The target is the phosphatase-like domain of a beta-lactamase hydrolase-like protein from Oceanospirillales.

Target sequence: MQIHKLSDQLSVSPQIALDDISKLSALGFKSVICNRPDKESDDQPAMQDIEQAVIAAGLIWQHQPVVSGNINDQDVEDFAQLLAKLPQPVFAFCRTGTRCSILWALSQANKMSVDDILNTTANAGYNLNDQQARLESLAK

The starting design was a 72-residue minibinder: QSAADIEYMIRRAILMQMKMMLLEMRKNLPPGLSGEERERIEQMIREMITALQFEVHDLDEEHERWRRRHHQ

Backbone model:
């Protein structure tokens, strides 16, 4: 299981397996966001099985599916609202963690410089340079 | 062991059972529902599960604070 920390409040990851879920609680995570649509690939664990295991472990589960390459402004706002209300630290996953990282980056555009955002995601292993123009457009 | 610990465990078990029952009900929705009807019911169940998840979280936090006051 690969965990890529973006902030004290949020870590992101590729797709998790059922066996990973008990480890999330032991690591101190309180909430899980899944940004991956169900049945996106044939080798994907069934979303309802992951959801059930997360809930059974006593973690808060939220499913906010987004399609790669199609993250709109409402998706970003919804993700920001989840981060504000969910018990922390939060663990978000999709297929590779990239969609989760983009959602976080765009949600931070009014709080952090674009350079700081891109450096943070790069240090966590996610090259989001293709988001630079969008981040600059949202920046204040 | 303490009465407070027992009360916490009972309340938590009930809340967890309610969440698991709602998951089972969602899984077993009848096939005759229209897509719109199914989505409406699934959204209601999702909202109920979310509320219960926050209740368990709040209960756990309250009990952890109680334990710190009485075991520190």
């Amino acid at each position: 299981m690969q965990i890529h920390k973006l902030s004290d409040q949020l870590s992101v990851s590729p797709q998790i397996a059922l066996d990973d879920i008990s480890k999330l609680s032991a690591l101190g995570f309180k909430s899980v966001i899944c940004n991956r649509p169900d049945k996106e690939s044939d080798d994907q664990p069934a979303m309802q099985d992951i959801e059930q295991a997360v809930i059974a472990a006593g973690l808060i589960w939220q499913h906010q599916p987004v399609v790669s390459g199609n993250i709109n402004d409402q998706d970003v706002e919804d993700f920001a609202q989840l981060l504000a209300k969910l018990p922390q630290p939060v663990f978000a996953f999709c297929r590779t963690g990239t969609r989760c990282s983009i959602l976080w980056a765009l949600s931070q555009a009014n709080k952090m410089s674009v350079d700081d955002i891109l450096n943070t995601t790069a240090n966590a292993g996610y090259n989001l340079n293709d988001q630079q123009a969008r981040l600059e457009s949202l920046a204040k | 062991q303490s009465a407070a610990d027992i009360e916490y465990m009972i309340r938590r078990a009930i809340l967890m059972q309610m969440k698991m029952m709602l998951l089972e009900m969602r899984k077993n929705l009848p096939p005759g529902l229209s897509g719109e009807e199914r989505e409406r019911i699934e959204q209601m169940i999702r909202e109920m599960i979310t509320a219960l998840q926050f209740e368990v979280h709040d209960l756990d936090e309250e009990h952890e604070r109680w334990r710190r006051r009485h075991h520190q």

The site on the target spans a helix carrying Gln48, Glu51, Gln52, Ile55 and Ala56, a strand from Ile60 to Gln62, and a loop containing Pro87. The binder's first helix lay against the target helix, while its second met the strand and loop. All structures and outcomes here were computed, and none was tested experimentally. Residues belong to the binder unless marked as the target's.

## Step 1: L23E, R26M, F54Y

Benchmarked against the starting design, the L23E, R26M and F54Y variant ranked far lower for predicted binding. It could not be placed reliably on the target. Leu23 had rested on target Glu51, Gln52 and Ile55, Arg26 had paired with target Glu51, and Phe54 had covered target Ile60 and Pro87. Adding an acid near that glutamate while removing its positive partner may have been costly.

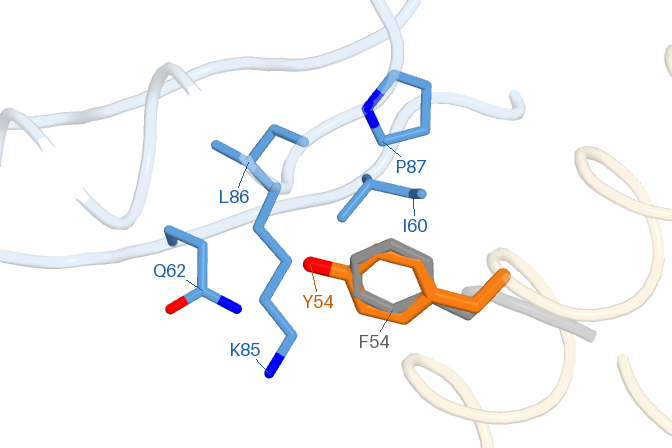
F54Y is shown with target Ile60, Leu86 and Pro87, the old side chain in gray, the new in orange and the target's residues in blue. Dashes in these pictures mark polar contacts in a single prediction; only those that persist from model to model count as bonds in the text.

## Step 2: R12N, Q53T

In the R12N and Q53T variant, the predicted association was far weaker, and no dependable binding mode emerged. Arg12 had only grazed target Gly58, whereas Gln53 had lain against target Ile60 and Trp61 and hydrogen-bonded to the latter's backbone. Threonine may be too short for that job.

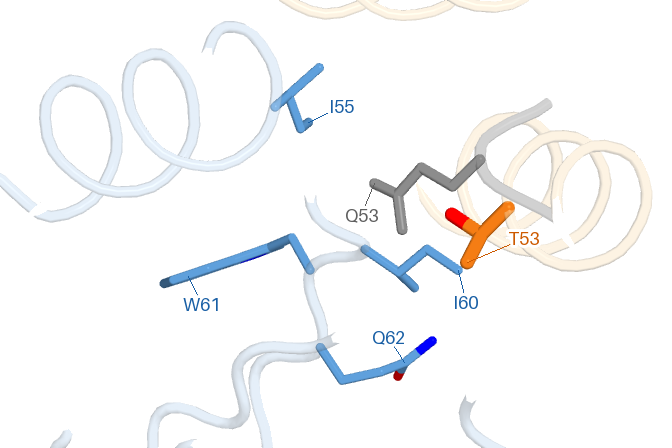
Q53T is shown with target Ile60, Trp61 and Gln62.

## Step 3: K19R, R26Q

With K19R and R26Q, the binder likely ranked far below the best design so far. Its position on the target became uncertain. Lys19 had leaned on target Ile55, and arginine kept its charge, but neutral glutamine at 26 could not reproduce the salt bridge to target Glu51.

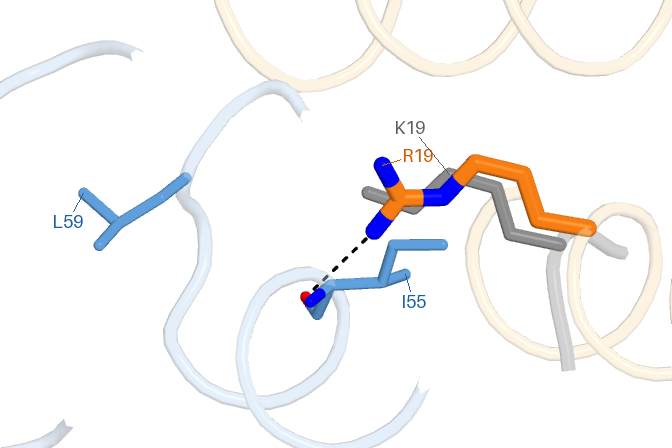
K19R is shown with target Ile55 and Leu59.

## Step 4: M16N, F54D

My read on M16N with F54D was a probable loss in affinity. Met16 had contacted target Ala56; Asn16 instead met target Ile55 and hydrogen-bonded to its backbone. Asp54 traded the ring's contacts with target Ile60 and Pro87 for a salt bridge to target Lys85. The new polar links apparently did not repay the lost hydrophobic packing.

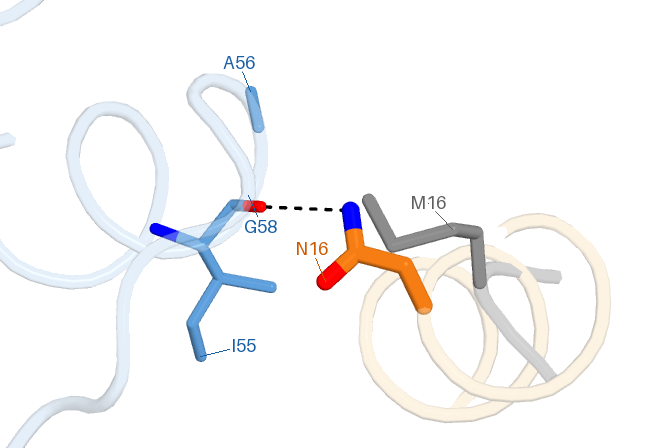
M16N is shown with target Ile55, Ala56 and Gly58.

## Step 5: R26K, H57W

Assessing R26K with H57W suggested poorer binding. Lysine in the first helix preserved the salt bridge to target Glu51, and tryptophan in the second sat against target Pro87 as histidine had. These contacts do not explain the decline.

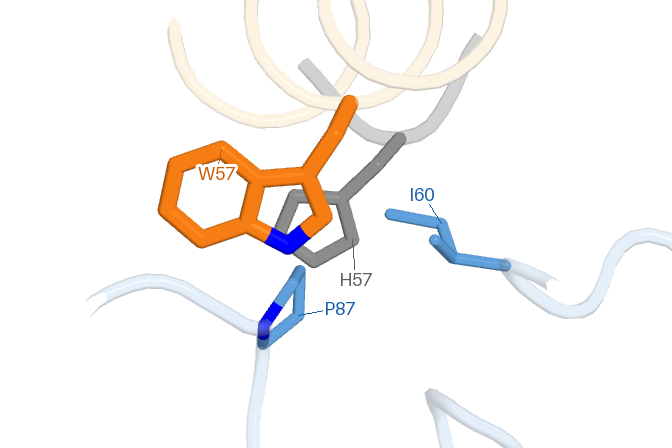
H57W is shown with target Ile60 and Pro87.

## Step 6: K19E, F54M

The K19E and F54M variant, set against the best design so far, was a weaker binder in the prediction. Glu19 still touched target Ile55 but brought negative charge to an already acidic helix. Met54 kept target Pro87 and let go of target Ile60, perhaps for want of a broad ring. Gln53 gained a hydrogen bond to the backbone of target Leu59.

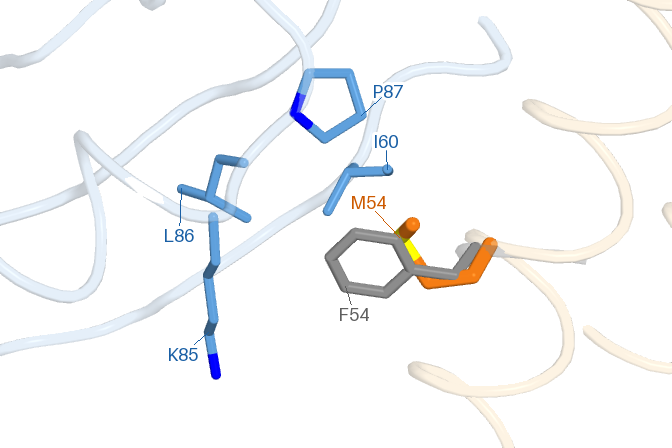
F54M is shown with target Ile60, Leu86 and Pro87.

## Step 7: Q53L, H57I

Compared with the best design so far, the Q53L and H57I variant ranked far lower for predicted binding. No reliable complex was found. Leucine approximates glutamine's size, but its side chain cannot hydrogen-bond to the backbone of target Trp61. The histidine ring beside target Pro87 was also gone.

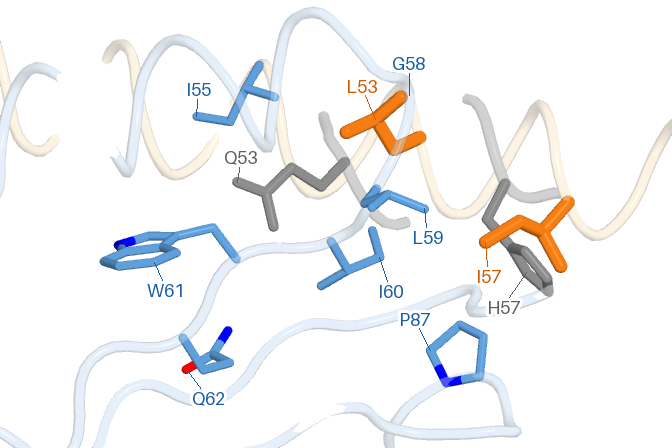
Q53L and H57I are shown with target Ile60, Trp61 and Pro87.

## Step 8: L23M, Q53V

In the L23M and Q53V variant, the modelled association was far weaker, with no settled placement. Methionine kept position 23 hydrophobic where leucine had met target Ile55. Valine was the more drastic substitution, lacking both the reach and the amide that Gln53 presented to the target strand.

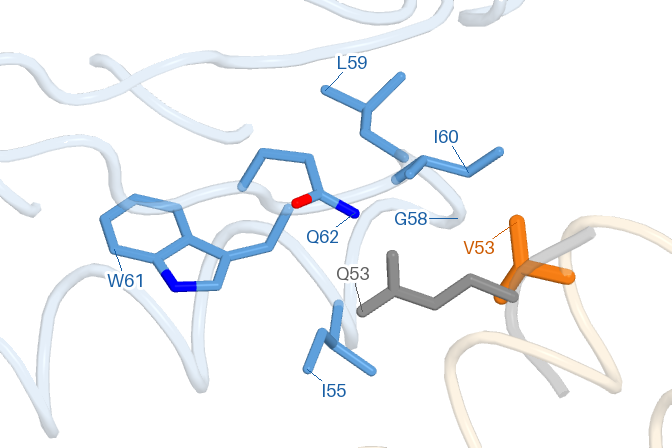
Q53V is shown with target Ile55, Ile60 and Trp61.

## Step 9: M16F, R26G

With M16F and R26G, the binder likely ranked far below the best design so far. Phe16 retained methionine's contact with target Ala56, but Gly26 made no lasting contact, and Lys27 picked up a hydrogen bond to target Gln52. The missing salt bridge to target Glu51 was a plausible cause, as was glycine's tendency to loosen helices.

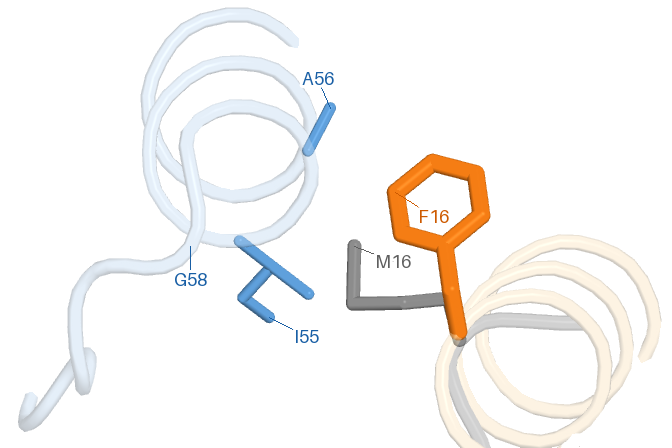
M16F is shown with target Ile55, Ala56 and Gly58.

## Step 10: R12I, R26V

I read R12I with R26V as a probable large loss in affinity. Position 12 lost its faint contact with target Gly58, and Val26 only brushed target Gln48. Arg46 took over the salt bridge to target Glu51, so a positive partner from elsewhere seemed insufficient to replace Arg26.

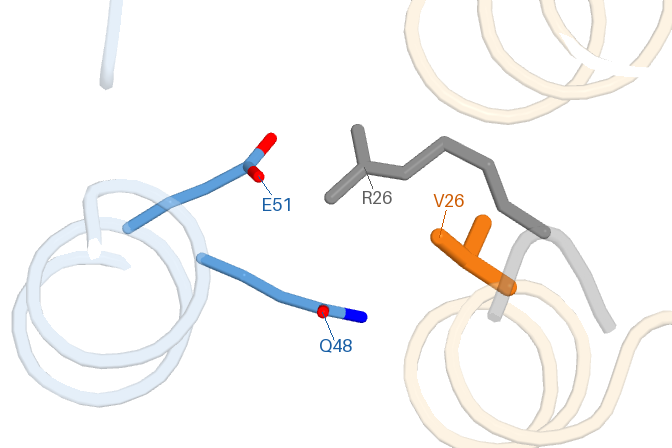
R26V is shown with target Gln48 and Glu51.

## Step 11: I49F, Q53Y

Evaluation of I49F with Q53Y predicted far poorer binding, and the binder's location was unresolved. Ile49 had only skimmed target Ile55. Two aromatic rings a helical turn apart may have crowded the interface, and tyrosine removed the amide that had bonded to the backbone of target Trp61.

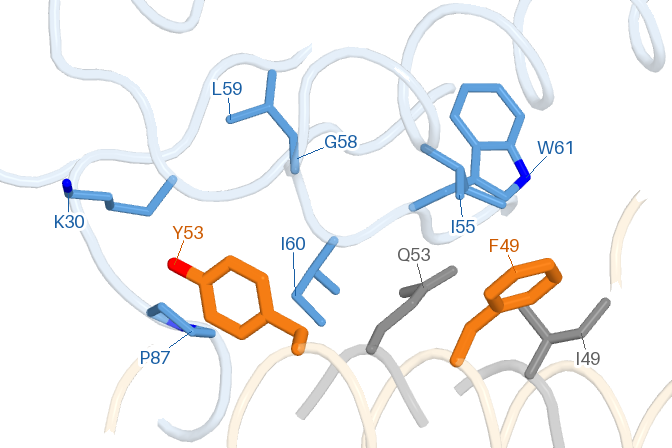
Q53Y and I49F are shown with target Ile55, Ile60 and Trp61.

## Step 12: K19Y, E37T

The K19Y and E37T variant, set against the best design so far, was predicted to be a stronger binder, and both substitutions were carried forward. Lys19 had met only target Ile55; Tyr19 also lay against target Gln52 and hydrogen-bonded to target Glu51. Nearby, Arg12 gained a bond to the backbone of target Ala56, and Leu23 shifted toward target Gln48. Position 37 made no steady contact before or after, so tyrosine's ring and hydroxyl were the likelier contributors.

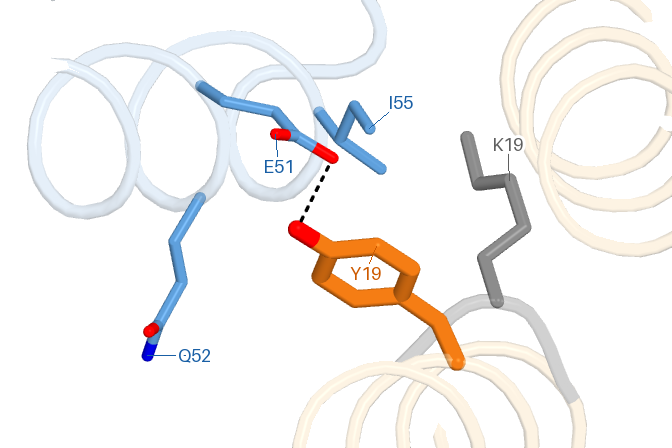
K19Y is shown with target Glu51, Gln52 and Ile55.

## Step 13: Y19N, F54V

Benchmarked against the new best design, the Y19N and F54V variant ranked far lower for predicted binding. Asn19 kept target Ile55 but lost target Glu51 and Gln52. Val54 scarcely reached target Ile60 and no longer met target Pro87. Smaller side chains probably left both helices underpacked against the target.

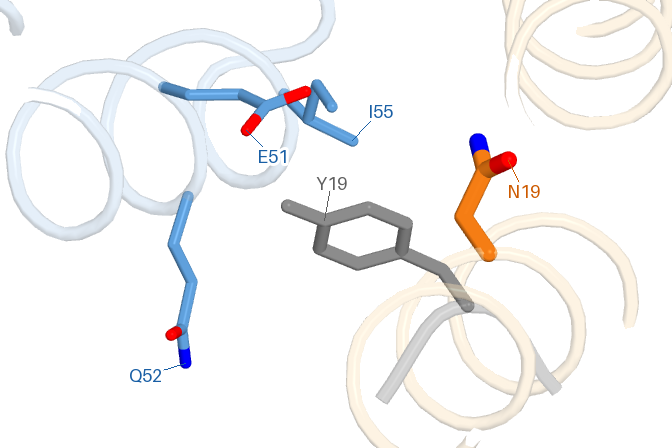
Y19N is shown with target Glu51, Gln52 and Ile55.

## Step 14: M20F, I49P, F54L

In the M20F, I49P and F54L variant, computed binding was far weaker, with no trustworthy arrangement of the chains. Met20 had contacted target Gln52, and Ile49 had grazed target Glu51 and Ile55. Proline could have kinked the second helix, while leucine removed the ring over target Ile60 and Pro87. The individual effects could not be separated.

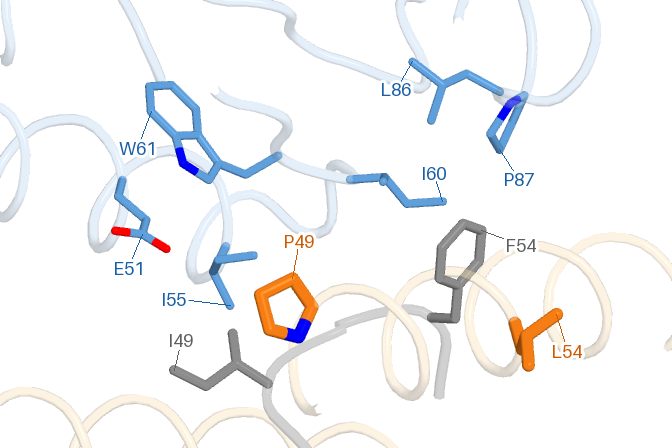
F54L and I49P are shown with target Ile55, Ile60 and Pro87.

## Step 15: R12E, Y19R, E61I

With R12E, Y19R and E61I, the binder likely ranked below the best design so far. Glu12 lost the hydrogen bond to the backbone of target Ala56, and Arg19 retained only target Ile55. Ile61, on the second helix, gave up a salt bridge to target Lys30. Any of these losses might have contributed.

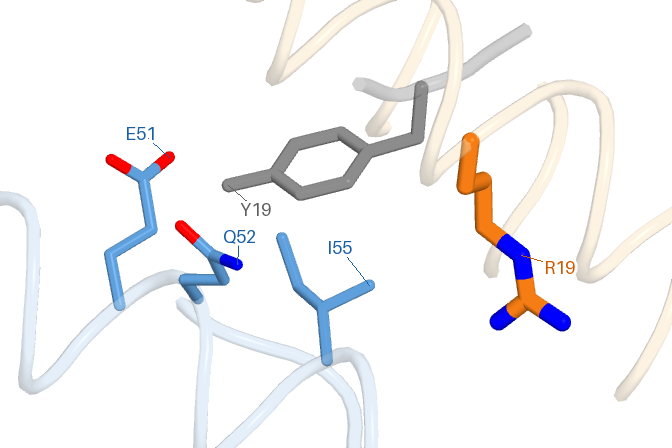
Y19R is shown with target Glu51, Gln52 and Ile55.

## Step 16: R12E, Q53R, D60Q

My read on R12E, Q53R and D60Q was a probable steep drop in affinity. The complex was poorly defined. Arg12 had bonded to target Ala56, and the binder's Asp60 had only brushed target Ala57 and Gly58. Arginine at 53 can donate hydrogen bonds, but may have fitted badly where glutamine nestled against target Ile55 and Ile60.

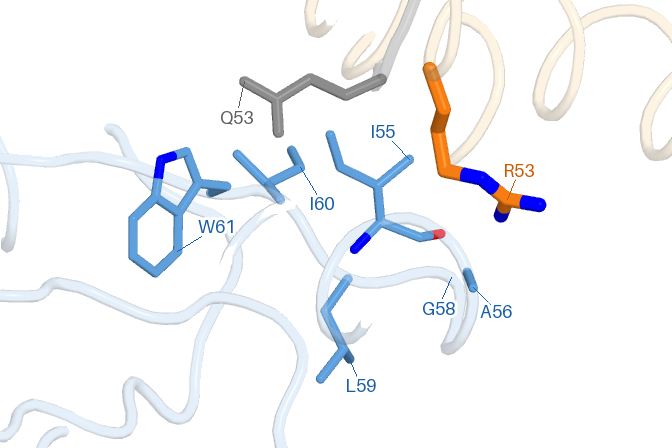
Q53R is shown with target Ile55, Ile60 and Trp61.

## Step 17: Y19I, E24A, E62R

Assessing Y19I, E24A and E62R suggested better binding, and all three were kept. Ile19 contacted only target Ile55, giving up tyrosine's hydrogen bond, and Arg12 also lost its bond. However, Leu23 regained target Glu51 and Ile55, and Met20 regained target Ala56. A compact hydrophobic residue may have let these neighbours settle. Positions 24 and 62 made no steady contact before or after, though helix stability or reduced negative charge could have mattered.

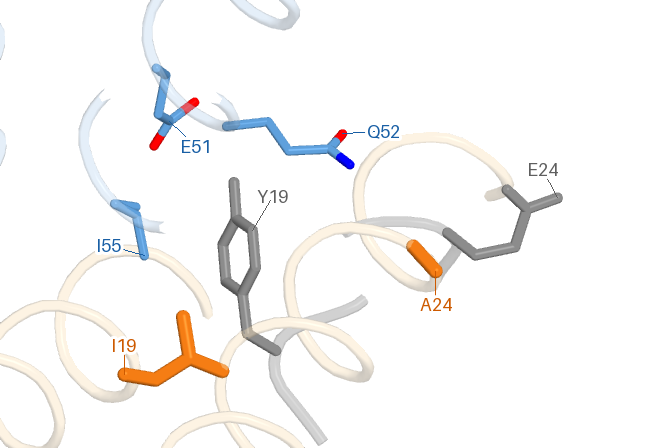
Y19I and E24A are shown with target Glu51, Gln52 and Ile55.

## Step 18: R26K, I49M

The R26K and I49M variant, set against the best design so far, was a roughly equivalent binder in the prediction and was not adopted. Lys26 maintained the salt bridge to target Glu51, and Met49, like isoleucine, stayed at the fringe of target Ile55. Positive charge at 26 seemed to matter more than which residue supplied it.

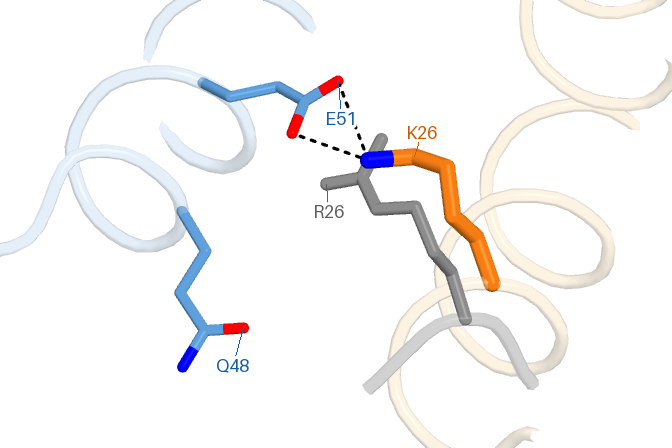
R26K is shown with target Gln48 and Glu51.

## Step 19: M20F, K27D

Benchmarked against the best design so far, the M20F and K27D variant ranked higher for predicted binding, and both substitutions were retained. Phe20 added target Gln52 to methionine's contacts with target Ile55 and Ala56, while Leu23 released that glutamine. Asp27 hydrogen-bonded to target Gln48, which lysine had simply rested against. Either could have helped, and the result suggested that step 14 had suffered mainly from its other substitutions.

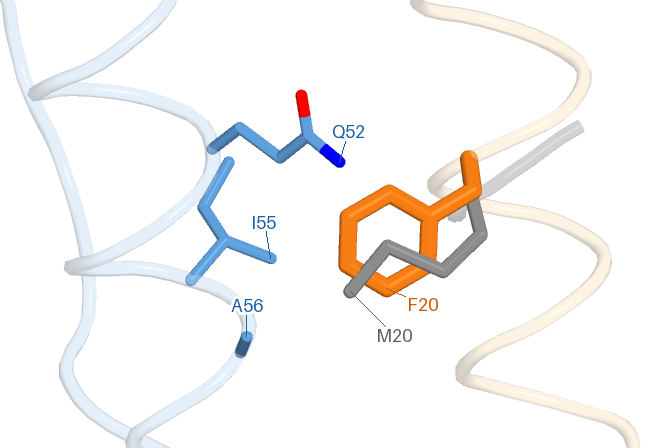
M20F is shown with target Gln52, Ile55 and Ala56.

## The resulting design and what the target wants

The best design overall came from step 19: QSAADIEYMIRRAILMQMIFMLLAMRDNLPPGLSGETRERIEQMIREMITALQFEVHDLDERHERWRRRHHQ

It differed from the start by K19I, M20F, E24A, K27D, E37T and E62R, and ranked far higher for predicted binding, with a confidently modelled interface.

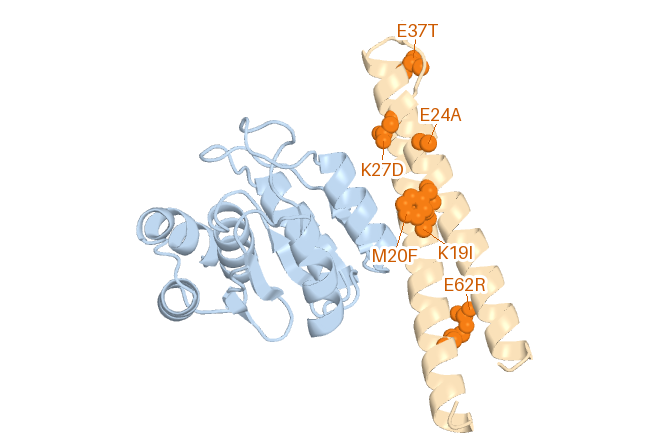
The whole final complex is shown with the target in pale blue, the binder in pale orange and the side chains that differ from the start as orange spheres.

On the first helix, the predictions favored a hydrophobic cluster around target Ile55, formed by Met16, Ile19, Phe20 and Leu23. Isoleucine or tyrosine at 19 appeared in improved designs, while arginine, glutamate and asparagine did not. At the cluster's edge, they favored arginine or lysine at 26 for target Glu51, with Asp27 as a hydrogen-bonding partner for target Gln48.

On the second helix, they favored Gln53 bonding to the backbone of target Trp61 and Phe54 covering target Ile60, Leu86 and Pro87. His57 added packing against that patch, and Thr50 bonded to target Gln62.

Substitutions always came in groups, so the repeated patterns are the best guide. The predictions argued against removing the positive charge at 26, replacing Gln53, or exchanging Phe54 for a smaller or more polar side chain, even one offering a new salt bridge.